The starting design was a 66-residue minibinder that laid two helices across the β-strands of its target, a gp53-like domain-containing protein from Enterobacteriaceae. The structures and outcomes here come from a prediction model, so treat them as plausible estimates rather than measurements.

Target: MSNSGWAKFPLTGGATLIVQWGRWEGGVTSTTYNCDITFPVAFPAACFGVYSSAGVRASNYDYVPSYRTLRQAVSVGYPTKTGANAQFFLDDTLPGNSRMFTWFAIGF

Starting design: SLSLEELVKLADDAYNRGDRDALIAAAIRVVFKYRAIMEAGAKEEVVLPDGTTLFIDGDDTTYRPN

Here is the predicted structure of the unmutated complex.
């Protein structure tokens, strides 16, 4: 099931605040893996920022000791109106599990 | 804690005074408050700064909680 969404909040003076979010999930097959973000809707004016956090999909990986040994990160490039390039970094692939990162984006 | 309506008002105020840092801070809180409403399955009416009403229905499940 998709965890992507957006909401629009018209502001005074005609500007519309747009907030967007998503979750990328996938099998990461290398220690450096390209995983671009595509926003559910385009920002008409500009995206001011994209913010992300990397993790693992399976809920049993919320157990604190096993997460202390995971070394992973996501880098997100300068956003456009429609998305951002992203890259997943990790020491090792997790057997039989997908990696994930969540992101949110703010703009007009 | 502030309501979604109050958070959007904060964003509007920051936008109108040109305060980008305050705008971003308020918008982040809007994202998480909106998602919390959706995760709870709540139904809310939010009066926006332009006077229009946004209807939010958390039972319309495009989002799944962790």
């Amino acid at each position: 099931m998709s965890n992507s969404g957006w909401a629009k909040f018209p502001l005074t003076g005609g500007a519309t605040l747009i907030v967007q979010w998503g979750r990328w999930e996938g099998g990461v097959t290398s220690t450096t893996y390209n995983c671009d973000i595509t926003f559910p809707v385009a920002f008409p004016a500009a995206c001011f920022g994209v913010y992300s956090s990397a993790g693992v999909r399976a809920s049993n990986y919320d157990y604190v000791p096993s997460y202390r040994t995971l070394r992973q990160a996501v880098s997100v490039g300068y956003p456009t109106k429609t998305g951002a390039n992203a890259q997943f970094f990790l020491d090792d692939t997790l057997p039989g599990n997908s990696r994930m990162f969540t992101w949110f984006a703010i703009g007009f | 804690s502030l309501s979604l309506e109050e958070l959007v008002k904060l964003a509007d105020d920051a936008y109108n005074r040109g305060d980008r840092d305050a705008l971003i801070a308020a918008a982040i809180r809007v994202v998480f408050k909106y998602r919390a409403i959706m995760e709870a399955g709540a139904k809310e009416e939010v009066v926006l700064p332009d006077g229009t009403t946004l209807f939010i229905d958390g039972d319309d499940t495009t989002y799944r909680p962790n």

The binder's first helix sat against target Phe9, Leu11, Thr12, Ala15 and Phe108. Its second covered a hydrophobic surface that included target Leu17, Val19, Trp21, Phe104 and Ile106, while its small sheet reached target Phe9 and Pro10. Each round was compared with the working design, meaning the best so far. Residues below belong to the binder unless labelled as the target's.

The first round combined Asp12 to Arg with Tyr34 to Glu. Asp12, in the first helix, had rested against target Leu11 and hydrogen-bonded to target Thr12, including its backbone. Tyr34, in the second, had covered target Ala7, Phe9 and Trp21. The result was a large predicted loss, with no reliable pose. Arginine probably could not replace aspartate as a hydrogen-bond acceptor, and glutamate put charge on an aromatic patch, but either could have been responsible.

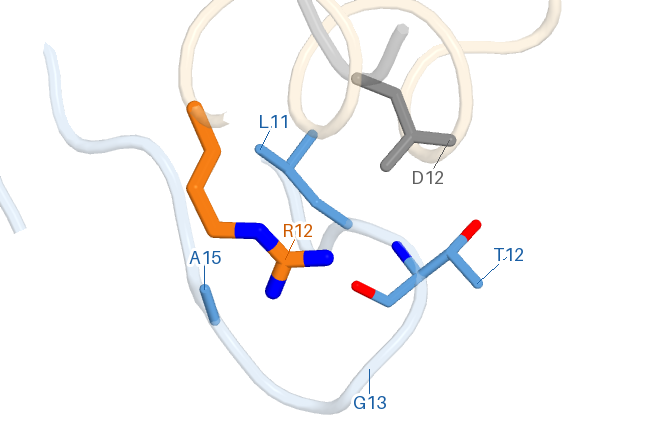
Asp12 to Arg overlaid on the earlier pose, with the old side chain gray, the new one orange, and target Leu11, Thr12, Gly13 and Ala15 blue. In every panel, a dashed line is a polar contact in that particular model; the text follows the consensus of the predictions, so the two can differ.

Next came Asp12 to Ile, again at the partner of target Thr12, and Tyr63 to Lys, at a third-strand position with no consistent target contact. This variant was predicted to bind much more weakly and could not be placed confidently. Isoleucine's side chain cannot hydrogen-bond, though losing the tyrosine may also have unsettled the binder's sheet.

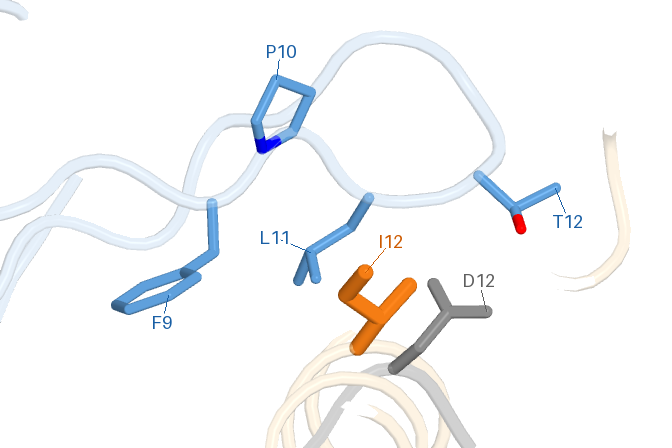
Asp12 to Ile overlaid on the earlier pose, beside target Phe9, Pro10, Leu11 and Thr12.

Round three paired Ile28 to Val with Asp50 to Val. Ile28 had reached from the second helix to target Phe104, while Asp50, in a loop, only grazed target Pro10. Together they were expected to hurt, and the pose became uncertain. A shorter side chain at 28 may have loosened the packing, or a branched valine may have suited the loop poorly.

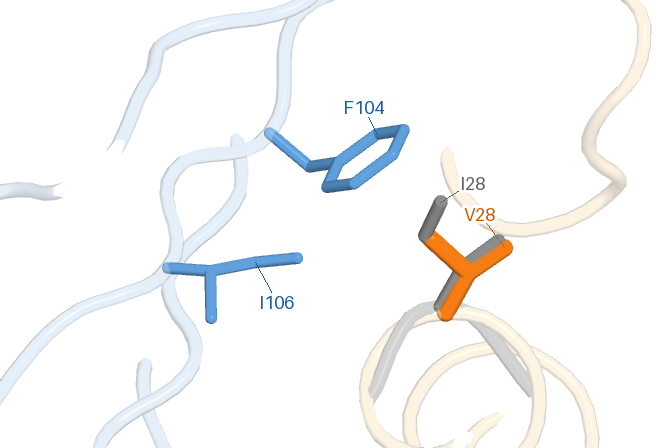
Ile28 to Val near target Phe104 and Ile106.

Asp12 to Leu was then tried with Ile28 to Val, altering the residues that met target Thr12 and Phe104, respectively. The predicted loss was large, with no dependable pose. It exceeded that of the previous pair, which shared Val28, hinting that leucine, though shaped like aspartate, could not stand in for its polar contacts.

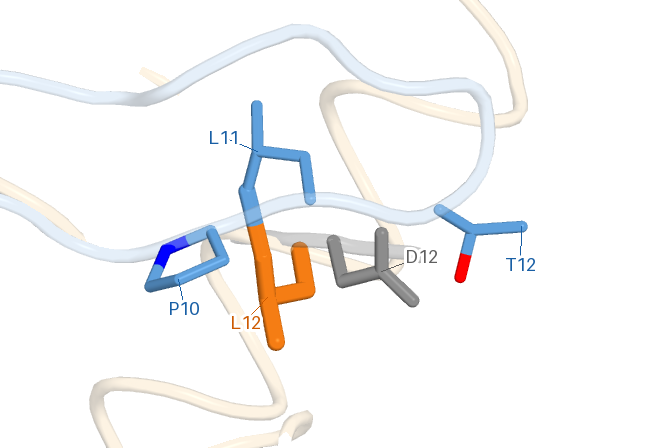
Asp12 to Leu beside target Pro10, Leu11 and Thr12.

Round five changed Arg35 to Met and Arg64 to Lys. Arg35, in the second helix, had lain against target Trp21, whereas Arg64, in the third strand, had no regular partner on the target. Binding was predicted to weaken, and the placement was unreliable. Arginine can make a cation–π interaction with tryptophan, which methionine would have given up.

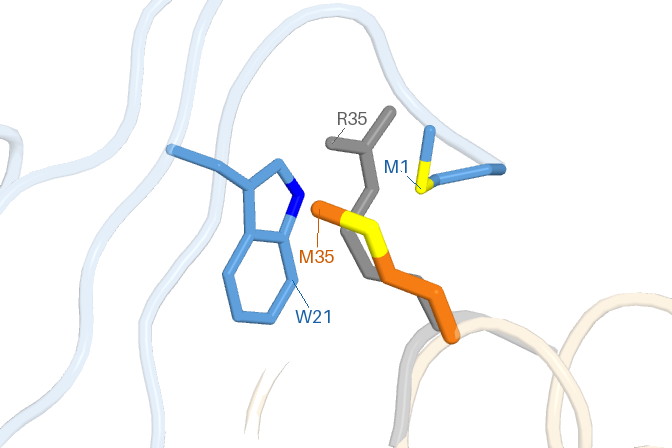
Arg35 to Met with target Met1 and Trp21.

Ala11 to Gly removed a first-helix methyl group that had brushed target Leu11 and Leu17. This was expected to hurt badly. No trustworthy pose emerged, but glycine's flexibility may have destabilized the helix carrying Asp12, and the missing methyl may have left a gap.

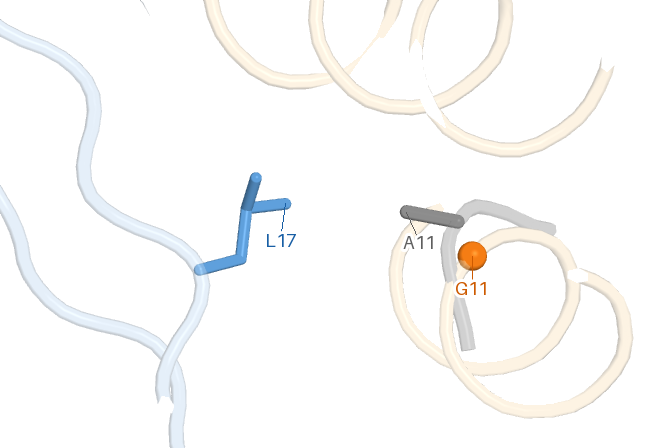
Ala11 to Gly next to target Leu17.

Round seven tested Arg64 to Lys alone, where the arginine had made no lasting target contact. Predicted binding was essentially unchanged. Lysine found no partner either, although Ile28 picked up target Ile106. This pointed to the Arg35 mutation as the likelier cause of the loss in round five.

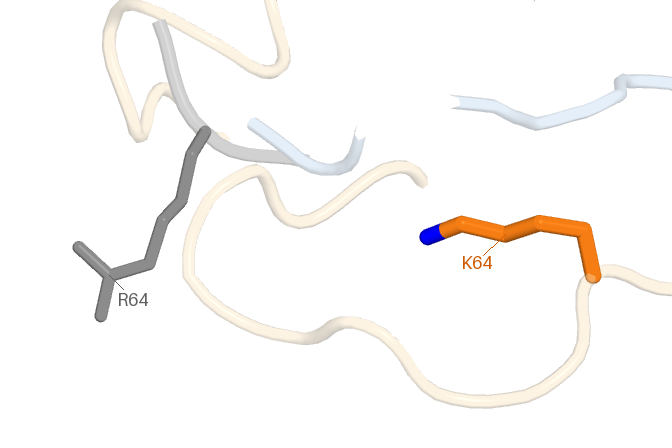
Arg64 to Lys, with the old binder overlaid on the new pose.

With the start still the working design, Leu54 to Met changed a second-strand residue that leaned on target Phe9. It gave a predicted gain and was carried forward. Methionine touched the same ring, so the contacts alone did not explain the gain, but its flexible, unbranched chain may have fitted more comfortably.

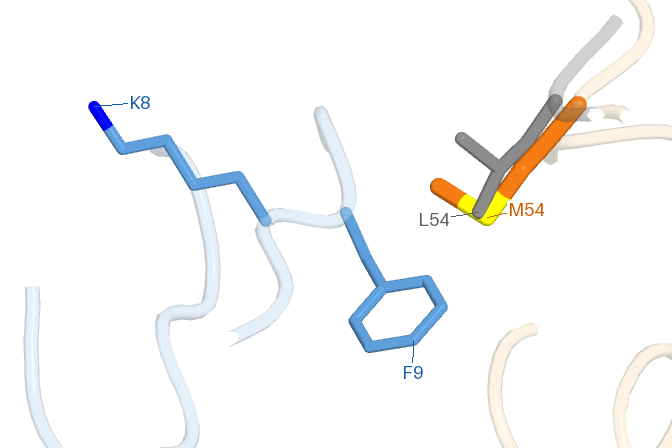
Leu54 to Met beside target Lys8 and Phe9.

On that background, Ala11 to Tyr put a ring where alanine had just reached target Leu17. The variant was predicted to bind far more weakly and had no reliable pose. Crowding seemed likely. Together with the glycine result, this suggested a snug position that suited a small, helix-friendly residue.

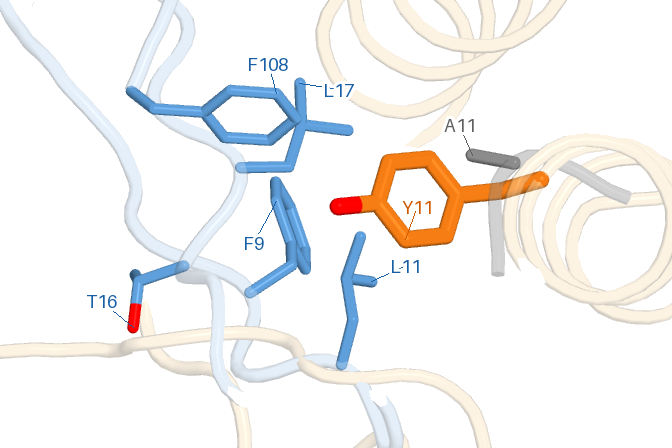
Ala11 to Tyr overlaid on the earlier pose, among target Phe9, Leu11, Thr16, Leu17 and Phe108.

Round ten changed Val31 to Tyr in the second helix, where valine touched target Val19, Trp21 and Phe104. The predicted gain was large, and Tyr31 joined the working design. It kept the same partners, while Ile28 gained target Tyr51 and Ile106, and Val30 gained target Leu17. The broad ring probably covered this aromatic patch more fully and helped seat the helix.

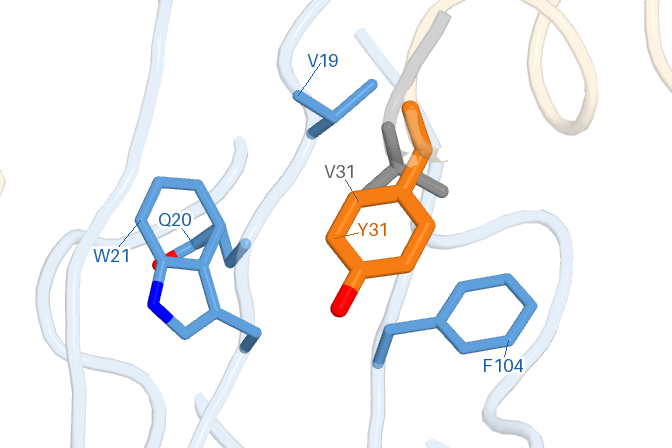
Val31 to Tyr among target Val19, Gln20, Trp21 and Phe104.

Arg20 to Tyr, near the start of the same helix, replaced a side chain resting on target Phe48. It was expected to make little difference and was not kept. Tyrosine reached both target Phe48 and Phe108, so an added aromatic contact did not by itself mean tighter predicted binding.

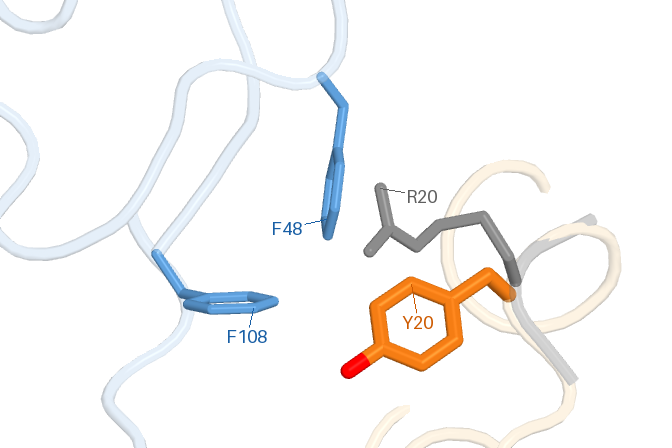
Arg20 to Tyr with target Phe48 and Phe108.

In the binder's tail, Pro65 to Arg altered a residue that skimmed target Trp6. Predicted binding stayed about level. Arginine made no stable target contact. Elsewhere, Met38 met target Trp21, Leu48 met target Phe9 and Pro49 met target Leu11, without evident benefit.

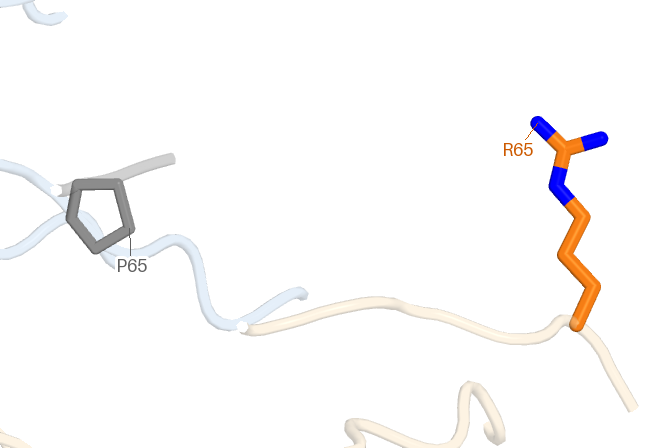
Pro65 to Arg, with the old binder superimposed on the new pose.

Pro65 to Lys placed another positive residue at that glancing contact with target Trp6. Neither a gain nor a loss was predicted, so proline stayed. Lysine also failed to engage the target. Met38, Leu48 and Pro49 made the same additions as before, while Leu23 lost target Phe48. The proline's light touch apparently mattered little.

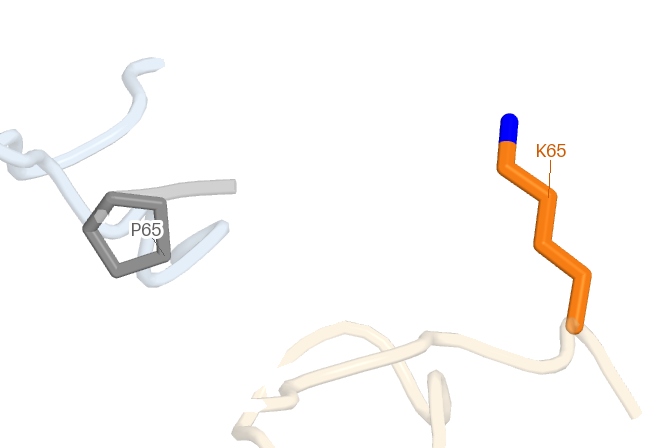
Pro65 to Lys, with the old binder laid over the new pose.

Round fourteen combined Tyr31 to Glu, at the contact with target Val19, Trp21 and Phe104, and Pro65 to Tyr, near target Trp6. The pair was predicted to bind about as well as the working design and was not adopted. Glu31 kept the same partners, perhaps through its methylene groups. Tyr65 lay against target Pro10, Tyr63 met target Ala7, and both hydrogen-bonded to the backbone of target Lys8. Pro49 also gained target Leu11, while Ile24 lost target Phe48. The new tail contacts may have offset a cost at 31, or glutamate may simply have been tolerated.

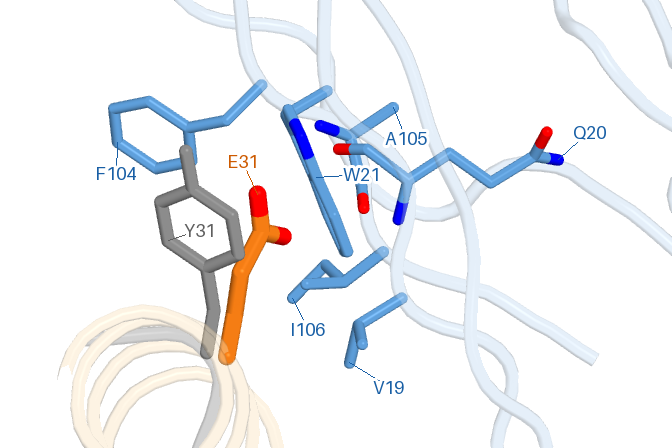
Tyr31 to Glu among target residues including Val19, Trp21, Phe104 and Ile106.

Leu4 to Phe came with Asp50 to Ile. Leu4, in the first helix, had sat against target Phe9, and Asp50 had lightly touched target Pro10 and Thr12. A large predicted loss followed, and the binder shifted. Phe4 only grazed target Phe9, and Ile50 only grazed target Pro10. Tyr34 and Met54 lost target Phe9, and Leu48 lost target Pro10. Instead, Thr52 met target Phe9, Met54 met target Ala7, and Thr53 formed a backbone hydrogen bond with target Lys8. Either the bulkier ring or the altered loop could have displaced the original packing.

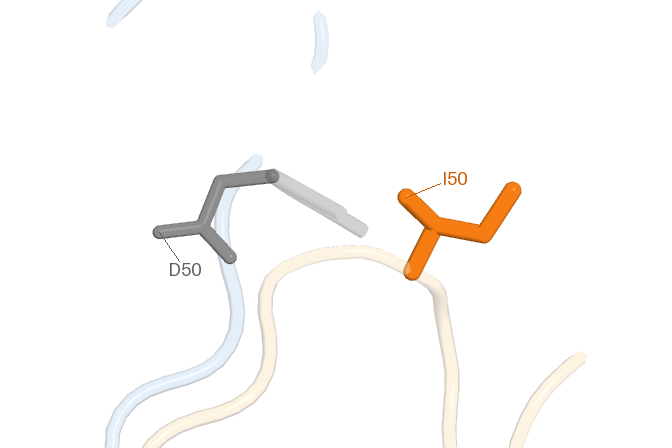
Asp50 to Ile, with the old binder overlaid on the new pose.

Asn66 to Asp added negative charge at the binder's C-terminus, which had no settled contact with the target. Predicted binding hardly moved, and asparagine was retained. Aspartate was equally unengaged, so the charge probably had little to act on.

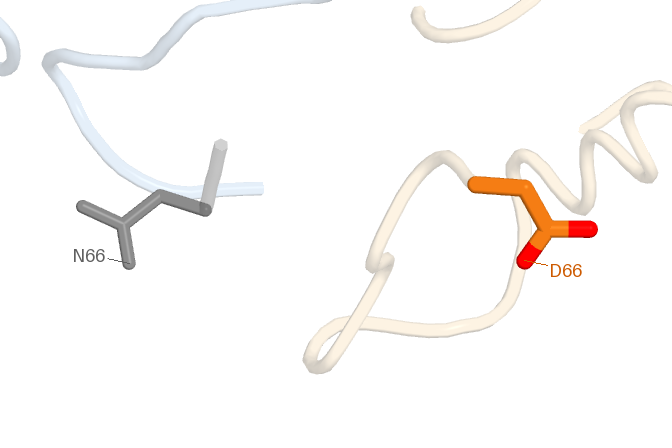
Asn66 to Asp, with the old binder superimposed on the new pose.

Round seventeen paired Tyr15 to Asn with Asp60 to Val. Tyr15, in the first helix, had spanned target Leu11, Ala15 and Phe108, while Asp60, in the third strand, had no persistent target contact. The pair was expected to help, and both entered the working design. Asn15 retained only target Phe108, and Val60 remained unengaged. Met38, Leu48 and Pro49 gained target Trp21, Phe9 and Leu11, respectively, and Ile28 lost target Ile106. Those additions had also appeared in neutral rounds, so they explained little. The smaller asparagine may have eased the fit, or valine may have stabilized its strand, but neither was tested alone.

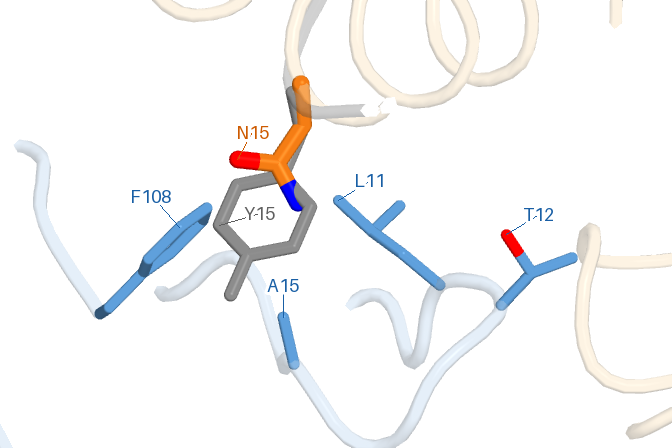
Tyr15 to Asn beside target Leu11, Thr12, Ala15 and Phe108.

Tyr31 to Phe was tried with Thr53 to Ser. The tyrosine had covered target Val19, Trp21 and Phe104, while Thr53, in the second strand, had no regular target partner. With predicted binding about the same, neither was kept. Phe31 held the same contacts and Ser53 added none, suggesting that the tyrosine's hydroxyl was dispensable.

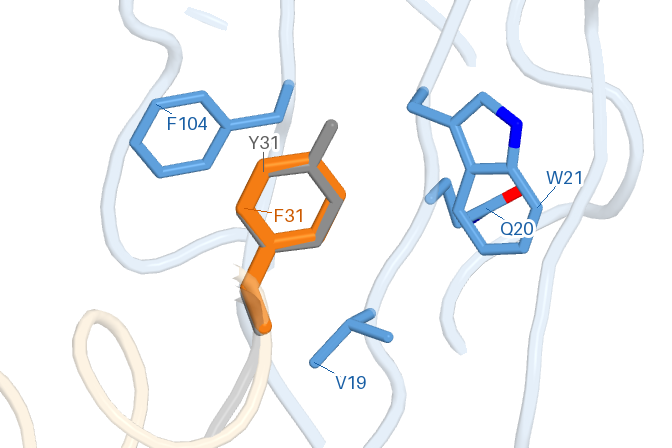
Tyr31 to Phe among target Val19, Gln20, Trp21 and Phe104.

Thr61 to Val changed a third-strand residue that lacked any sustained target contact. It was expected neither to help nor to hurt and was left out. Valine also stayed off the interface, and its similar branched shape probably preserved the strand.

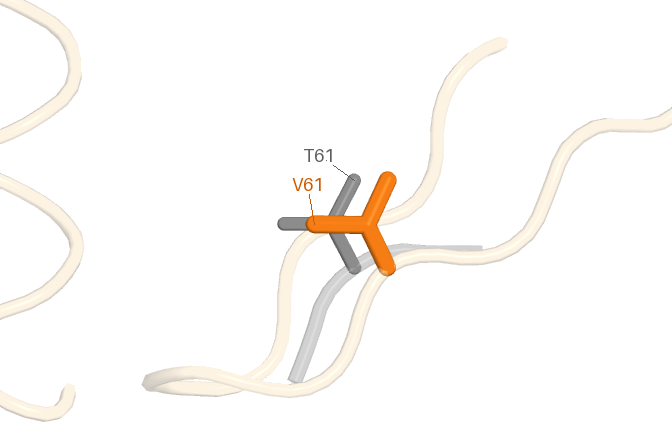
Thr61 to Val, with no target residue near enough to be drawn.

The best design overall came from round seventeen and carried Tyr15 to Asn, Val31 to Tyr, Leu54 to Met and Asp60 to Val. It was predicted to bind much more tightly than the start, with a confidently modelled interface.

Final design: SLSLEELVKLADDANNRGDRDALIAAAIRVYFKYRAIMEAGAKEEVVLPDGTTMFIDGDVTTYRPN

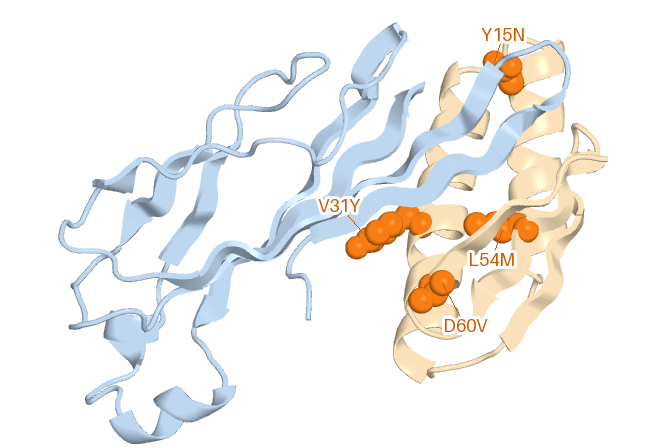
The final complex, with the target pale blue, the binder pale orange and side chains that differ from the start as orange spheres.

For this target, the predictions favored a broad hydrophobic helix face with a polar anchor beside it. The clearest predicted gain came from an aromatic ring at binder position 31, against target Val19, Trp21 and Phe104. Tyrosine and phenylalanine both appeared suitable, although glutamate held level when paired with Tyr65. Around it, the best design placed Leu23, Ile24, Ala27 and Ile28 over the surface formed by target Phe48, Phe104, Ile106 and Phe108, with Tyr34 and Arg35 against target Trp21. Target Phe9 was surrounded by Leu4, Val8, Val30, Tyr34, Leu48 and position 54, where methionine was preferred to leucine. Asp12, joined in the final model by Asn16, supplied hydrogen bonds to target Thr12.

The predictions also favored alanine at 11 over glycine or tyrosine, and Asn15 with Val60 as a pair. They argued against replacing Asp12 or Arg35 and, less clearly, against charge at 34, extra bulk at 4, a shorter side chain at 28 or a branched hydrophobic residue at 50, though all of these were tested only in pairs. Single mutations at 20, 61 and 64 through 66 offered little predicted benefit.